# Fitting a helical minibinder to a YlbF family regulator

How can a small protein cover a surface where oily and aromatic side chains lie among charged and polar ones? Burying the first kind is usually favorable, while burying the second strips away water that a new partner must replace. This is the problem posed by a largely helical site on a YlbF family regulator from Eubacteriales, approached here with a 65-residue minibinder.

Target sequence: MNSELYLKASELAEAIHNSPEAIEVREAEKKIREDKVANNLNERWQKVYQRVQKDLEEGKELSEQDQRSIEFIEAKVENHPVLLNYMAAHNKFTALLQEINNILTGALQFDTADPEEDACITCPAHATCKDKDGNTECDKFISQNNNM

Starting binder sequence: LRELIRMIRPSLQFLMYEIRKARRYRRESKLSPEEEREVDREERELIFQYRQNARLAQILEDIAQ

Backbone model:
């Protein structure tokens, strides 16, 4: 890697780290650690997702045990104000990251890395076009989703 | 760089969670064609965001090496 490129990337990472969005995320994380119930729910939520993340990215169906586990913990998290605030802070941080990603993909030409337009969504990976009233567009997109 | 990578991973988890919610909502609800298109559009936006942030995390990890 070019040393100038590395320096610029490090400066960007520092700016993101010091952004109001990142500060809000870290403040929300602190509130989680100060609340025993929220901390326990968050740890369980992270562990469930770590166990199933590959399956979800590959579009695989989860086992009944995993499906019940994830649904159970999600219901608990959705009713906890500290965890809802943490999710809201991350949504703002994700929006900042998307703005940065748009700048980076323009510079690095990653347009083809997200082939929504030209992806044969229904085609080779998982061509199941499910229950979108037969709309081909939806079927293509759903197949892409299952590969996450 | 490593602190930023640490903060991106929960964002990926939360995006996947939102994608799962959108898929469940579409499966369990009787939606009009217009409602179906709106929820489908939201799901596609979430997947795009997921891929972009995962790509950013990969780039940052490559730089940190």

All structures and binding changes here come from computational modelling, not from measurement. Each mutant is made from the running best, initially the starting binder, and every replacement is in the binder.

## The two binder helices

Q: Imagine a mutant that differs from the running best only by arginine 44 to lysine. How does its affinity compare?

A: Predicted affinity is roughly unchanged, so the starting binder stays. Neither side chain holds a steady target contact from this spot on the second helix, although the pose shifts. The replacement also preserves the positive charge, which may explain the tolerance.

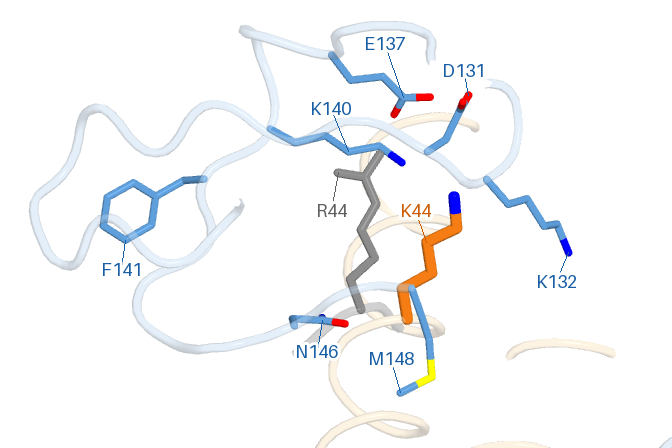
Arginine 44 to lysine, with the old side chain gray, the new one orange, and target residues including Glu137 and Phe141 blue. Each close-up shows one of several predicted models, with close polar atoms joined by dashes; the description keeps to bonds found in a majority of the models.

Q: Would glutamine 13 to leucine, arginine 26 to tyrosine and glutamate 43 to serine together make the binder bind any differently?

A: Yes, it is predicted to bind far more weakly, and the mutant is dropped. Binder Gln13 originally rests against target Gln46 and Tyr49, while the other replaced residues have no lasting partners. The mutant cannot be placed reliably on the target, so contacts cannot show which replacement is responsible.

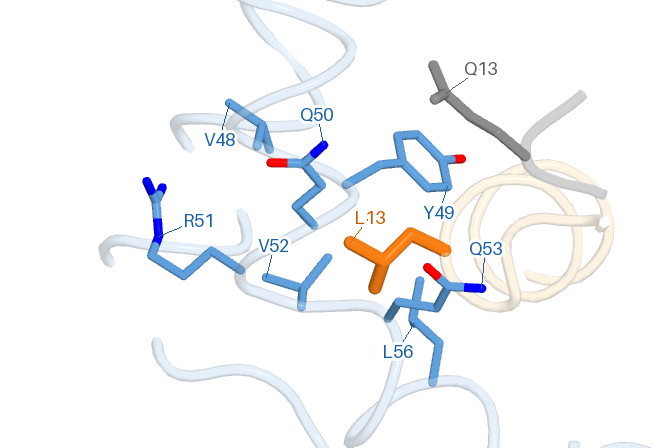
Glutamine 13 to leucine, laid onto the earlier pose beside target Tyr49, Gln53 and Leu56.

Q: Does tyrosine 17 to phenylalanine improve binding, or is it a liability?

A: Neither; it is neutral in the prediction and is not kept. The ring on the first helix still lies against target Trp45, Glu74, Glu78 and Met87, but losing the hydroxyl removes a hydrogen bond to Glu78. In this setting, ring packing appears sufficient.

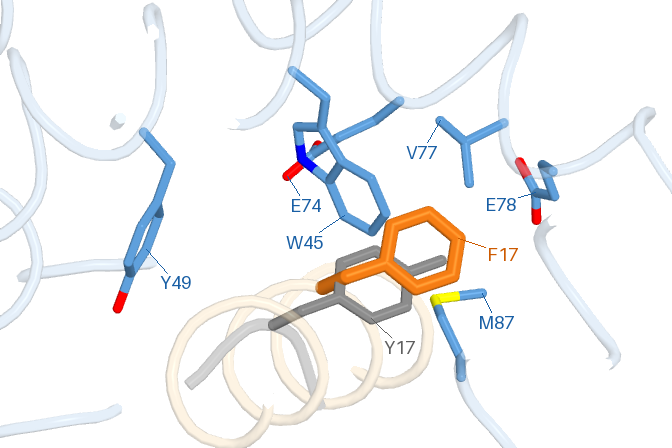
Tyrosine 17 to phenylalanine among target Trp45, Glu74, Glu78 and Met87.

Q: How is binding affected by proline 10 to asparagine?

A: Positively, by a large predicted margin, and this mutant becomes the running best. The proline sits against target His90, whereas asparagine only grazes Glu29, Gln46, Tyr86 and His90. The pose shifts: binder Ile8 meets target Phe93, binder Gln13 hydrogen-bonds to target Trp45, and binder Met16 reaches target Phe141. Proline cannot donate a helical backbone hydrogen bond, so its removal plausibly lets the first helix settle more favorably.

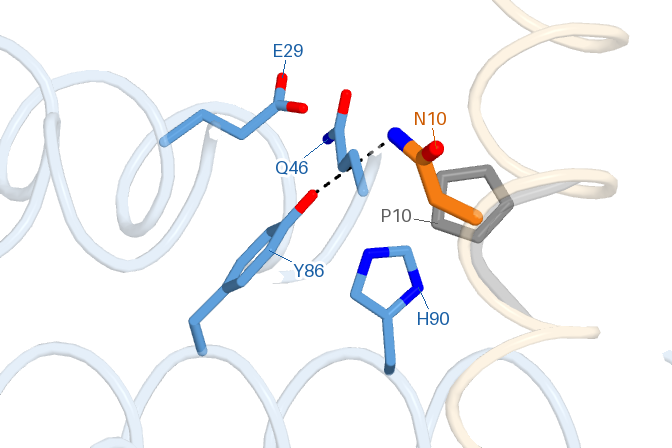
Proline 10 to asparagine near target Glu29, Gln46, Tyr86 and His90.

## The hydrophobic face and its borders

Q: Suppose a mutant carries leucine 4 to phenylalanine, methionine 16 to leucine and arginine 51 to histidine. How does its affinity compare with the running best?

A: Predicted affinity is lower, and the replacements are discarded. Binder position 4 trades target Ala13 for Leu97, and position 16 trades target Phe141 for Gln53. Binder His51 now meets Phe141, but contacts with target Asn145 and Met148 disappear. The loss cannot be assigned to any single replacement.

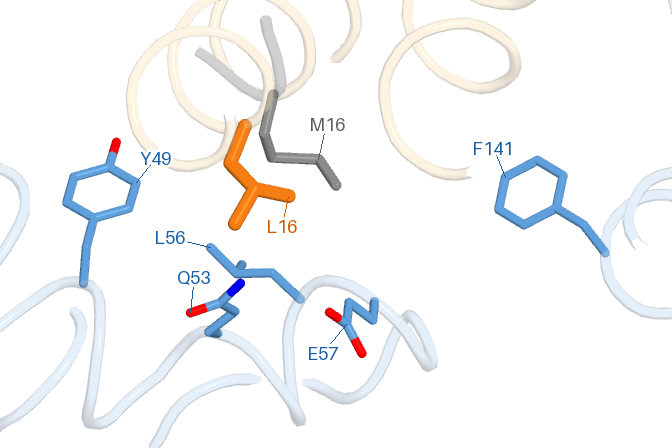
Methionine 16 to leucine beside target Tyr49, Gln53, Leu56 and Phe141.

Q: Would tyrosine 17 to alanine change how tightly the binder holds?

A: Yes, the modelled hold is weaker, so tyrosine stays. Alanine touches target Tyr49 but gives up the ring's packing with Trp45, Glu74, Glu78 and Met87, along with its hydrogen bond. A methyl group is probably too small to cover this patch.

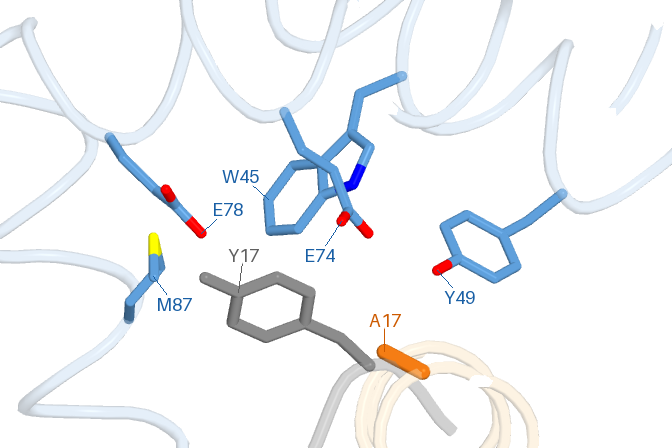
Tyrosine 17 to alanine with target Trp45, Tyr49, Glu74, Glu78 and Met87.

Q: Is arginine 51 to lysine a help or a liability?

A: Neither, as computed, and arginine stays. Binder Arg51 only brushes target Cys138, and lysine finds no steady partner. Some contacts toward the target's C-terminus lapse, but the charge is conserved and there seems little to lose locally.

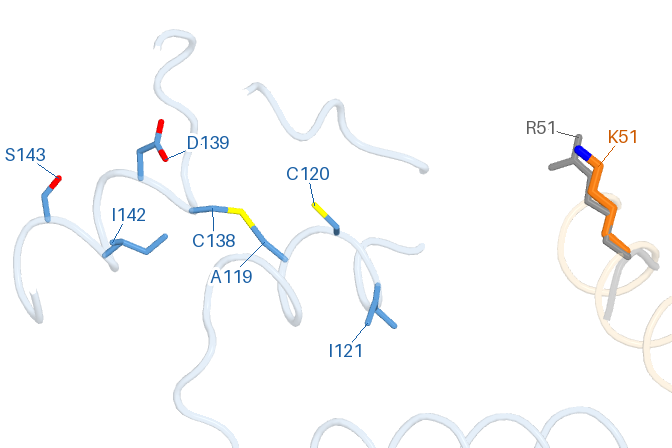
Arginine 51 to lysine near target Cys138, Asp139 and Ile142.

Q: How is binding affected by combining phenylalanine 14 to alanine, leucine 15 to tyrosine and arginine 24 to lysine?

A: Negatively, with a large predicted loss, so the running best stands. Binder Phe14 nestles among target Trp45, Tyr86, Met87 and His90, and alanine keeps none of these contacts. Binder position 15 still meets target Thr94, while position 24 loses its faint reach to target Glu74 and Glu78. Emptying the space around position 14 is a plausible cause, though it is not tested alone.

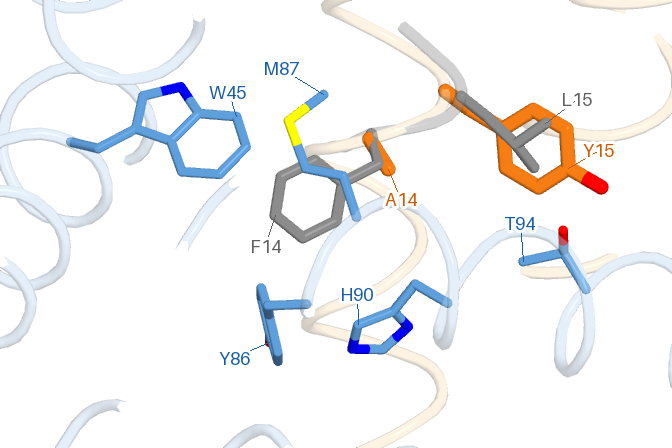
Phenylalanine 14 to alanine and leucine 15 to tyrosine, with target Trp45, Tyr86, Met87, His90 and Thr94.

## Along the first helix

Q: Picture the running best with only glutamate 18 to glutamine. How does affinity compare?

A: It is expected to be comparable, and glutamate is retained. Binder Glu18 skims target Asn91, while glutamine makes no persistent contact. The negative charge apparently matters little here.

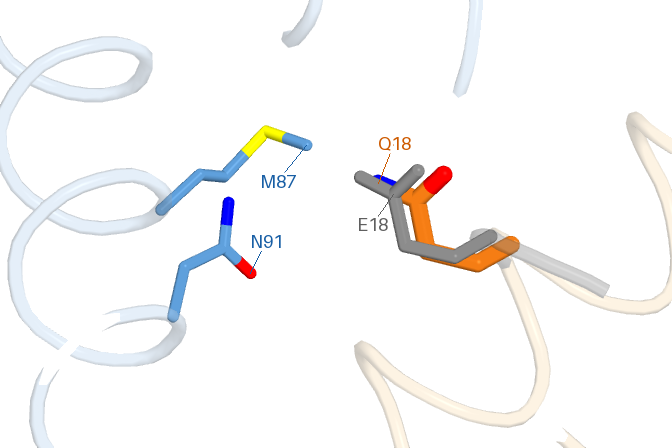
Glutamate 18 to glutamine near target Met87 and Asn91.

Q: Would leucine 1 to tyrosine make any difference to binding?

A: Yes, predicted binding is weaker, and the mutant is set aside. Leucine, in the binder's opening loop, has no steady partner, whereas tyrosine reaches target Ala13. However, hydrogen bonds from binder Ser11 to target His90 and binder Gln13 to target Trp45 are lost. The added contact may come at the expense of the fit farther along.

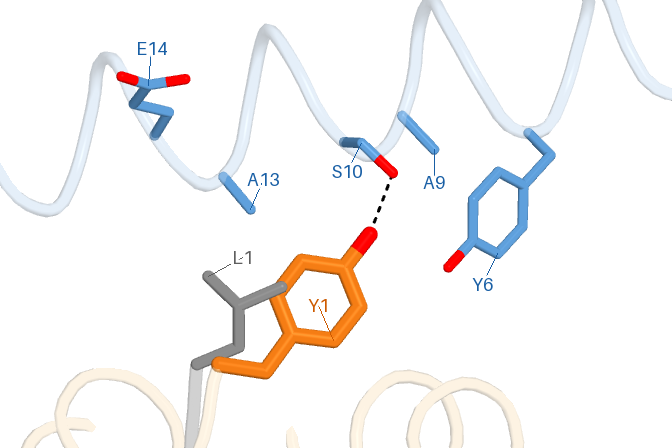
Leucine 1 to tyrosine beside target Tyr6, Ser10 and Ala13.

Q: Does arginine 20 to isoleucine improve binding or hinder it?

A: Neither; the modelled effect is neutral, and arginine stays. The salt bridge to target Glu74 goes, but isoleucine keeps contact with target Ile70 and adds Leu62. In the shifted pose, binder Tyr17 hydrogen-bonds to Glu74. These gains may offset the lost charge pair.

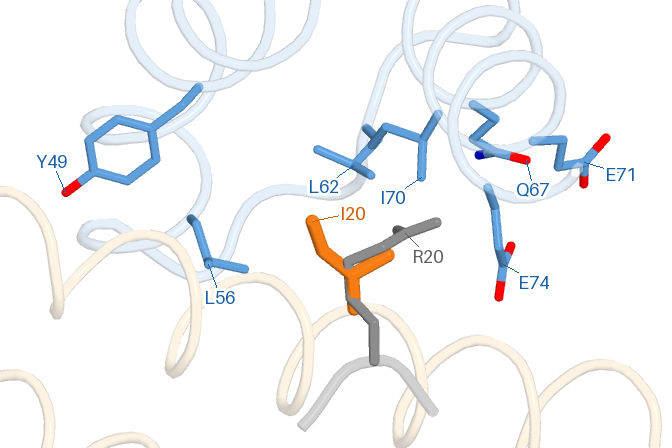
Arginine 20 to isoleucine with target Leu62, Ile70 and Glu74.

Q: With binder Asn10 now in place, how is binding affected by tyrosine 17 to phenylalanine?

A: Negatively, in the prediction, so the running best is unchanged. As before, the ring keeps its neighbors and loses the hydrogen bond to target Glu78. That same local change is neutral in the starting binder, so it does not explain the difference. The hydroxyl's value seems to depend on the rest of the design.

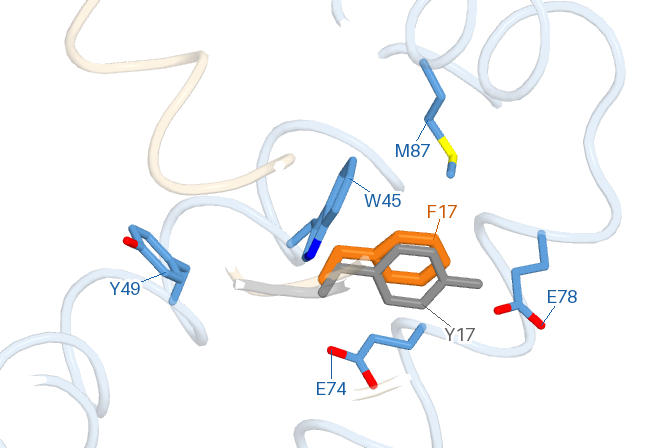
Tyrosine 17 to phenylalanine beside target Trp45, Tyr49, Glu74, Glu78 and Met87.

Q: Imagine changing only leucine 4 to glycine. Where does affinity stand against the running best?

A: Far lower, as modelled, and leucine stays. Binder Leu4 fits against target Ala13, Ile16 and Phe93, a nonpolar patch that glycine leaves uncovered as the pose shifts. Glycine also tends to destabilize helices, so both lost packing and a looser backbone may contribute.

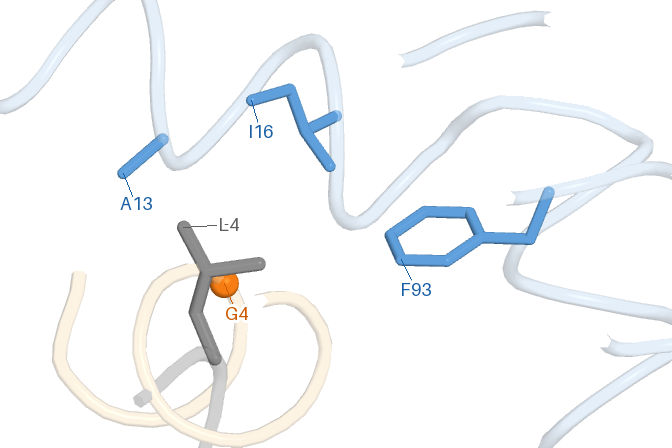
Leucine 4 to glycine at target Ala13, Ile16 and Phe93.

## The middle of the site and its flanks

Q: Would leucine 4 to tryptophan, isoleucine 47 to valine and asparagine 53 to arginine together alter binding?

A: Yes, computed binding is far weaker, and none is kept. Tryptophan meets target Ile16 and Leu97 but misses Ala13 and Phe93, and valine loses target Ile142. Binder position 53 leaves target Leu97 and Asn101 for Asn91 and Thr94. The pose shifts, and the salt bridge from binder Arg6 to target Glu29 breaks. The bulkier side chains may displace the binder, though their effects cannot be separated.

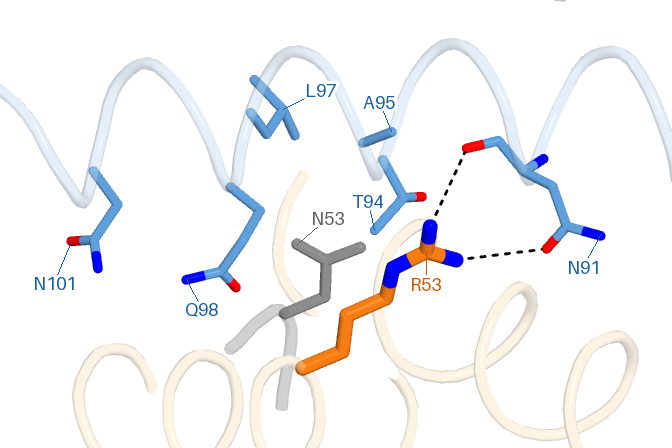
Asparagine 53 to arginine among target Asn91, Thr94, Leu97 and Asn101.

Q: Is the combination of phenylalanine 14 to valine, tyrosine 17 to phenylalanine and arginine 44 to lysine an improvement or a liability?

A: It improves predicted binding and becomes the running best. Valine keeps target Met87 and His90 while releasing Trp45 and Tyr86, and binder Phe17 retains the ring's packing. In the shifted pose, binder Lys44 forms a salt bridge with target Asp139 and leans on Ile142, contacts that arginine lacks.

Alone, the lysine is neutral in the starting binder, and the phenylalanine is neutral or harmful. Perhaps the smaller valine permits a pose that suits both, but no mutant isolates it.

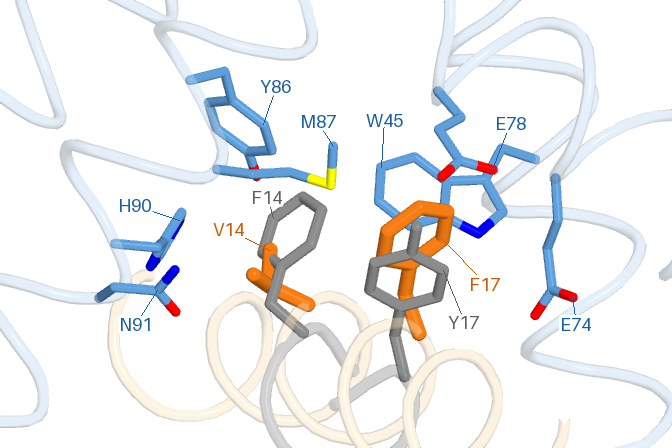
Tyrosine 17 to phenylalanine and phenylalanine 14 to valine, with target Trp45, Glu78, Met87 and His90.

Q: How does serine 11 to histidine affect binding?

A: Negatively, according to the prediction, so serine stays. Serine only lightly touches target His90 and Thr94, whereas histidine hydrogen-bonds to both and also presses against Phe93 and Leu97. Yet the pose moves, and binder Leu4 and Ile8 lose target Phe93. The larger residue probably gains its contacts by displacing useful hydrophobic packing.

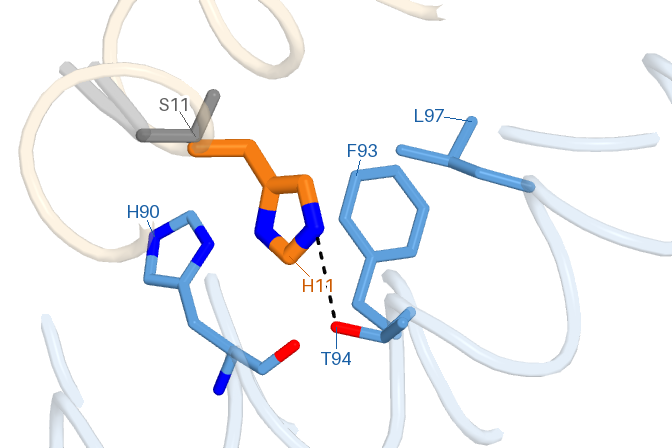
Serine 11 to histidine among target His90, Phe93, Thr94 and Leu97.

Q: Consider a mutant with methionine 7 to lysine, phenylalanine 17 to valine and arginine 20 to glutamine. How does its affinity compare?

A: Predicted affinity is far lower, and the running best stands. Beforehand, binder Met7 lies against target Ala22, Val25, Arg26 and Phe93, binder Phe17 covers the patch around target Trp45, and binder Arg20 pairs with target Glu74. No trustworthy arrangement emerges for the mutant. Putting charge into a mostly oily pocket, removing a ring and losing a salt bridge could each contribute.

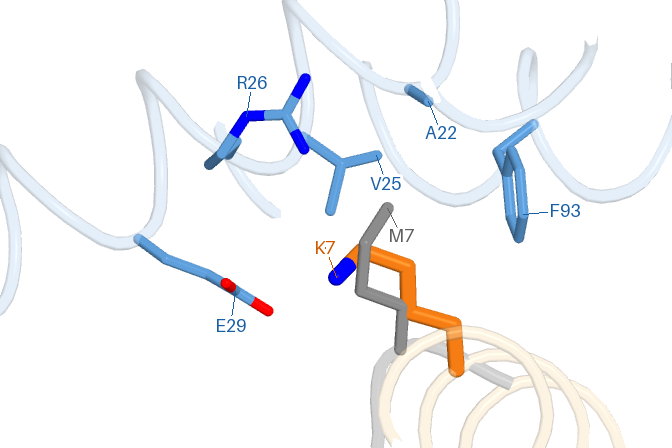
Methionine 7 to lysine with target Ala22, Val25, Arg26, Glu29 and Phe93.

## The whole interface

The best design overall carries proline 10 to asparagine, phenylalanine 14 to valine, tyrosine 17 to phenylalanine and arginine 44 to lysine. It is predicted to bind far better than the start, with a confidently modelled interface.

Final binder sequence: LRELIRMIRNSLQVLMFEIRKARRYRRESKLSPEEEREVDREEKELIFQYRQNARLAQILEDIAQ

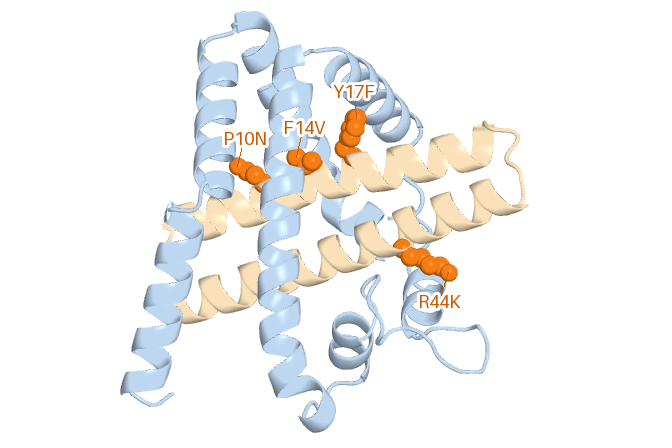
The final complex, with the target pale blue, the binder pale orange and side chains that differ from the start as orange spheres.

The predictions favor a first helix free of proline at position 10, with a hydrophobic face built from binder Leu4, Met7 and Ile8 around target Phe93. They also favor a nonpolar residue at binder position 14 that reaches target Met87 and His90, where valine suffices in the final combination, and an aromatic ring at position 17, whose need for a hydroxyl depends on context.

Around this face, the modelled interface pairs binder Arg6, Arg20 and Lys44 with target Glu29, Glu74 and Asp139, respectively, although isoleucine serves about as well at position 20. The predictions discourage glycine at binder position 4, alanine at 17, histidine at 11 and tyrosine at 1. Large aromatics at 4, lysine at 7 and alanine at 14 are also suspect, though they appear only alongside other replacements. Above all, the predictions favor judging a side chain by how the whole binder sits, since a new local contact can accompany a poorer fit.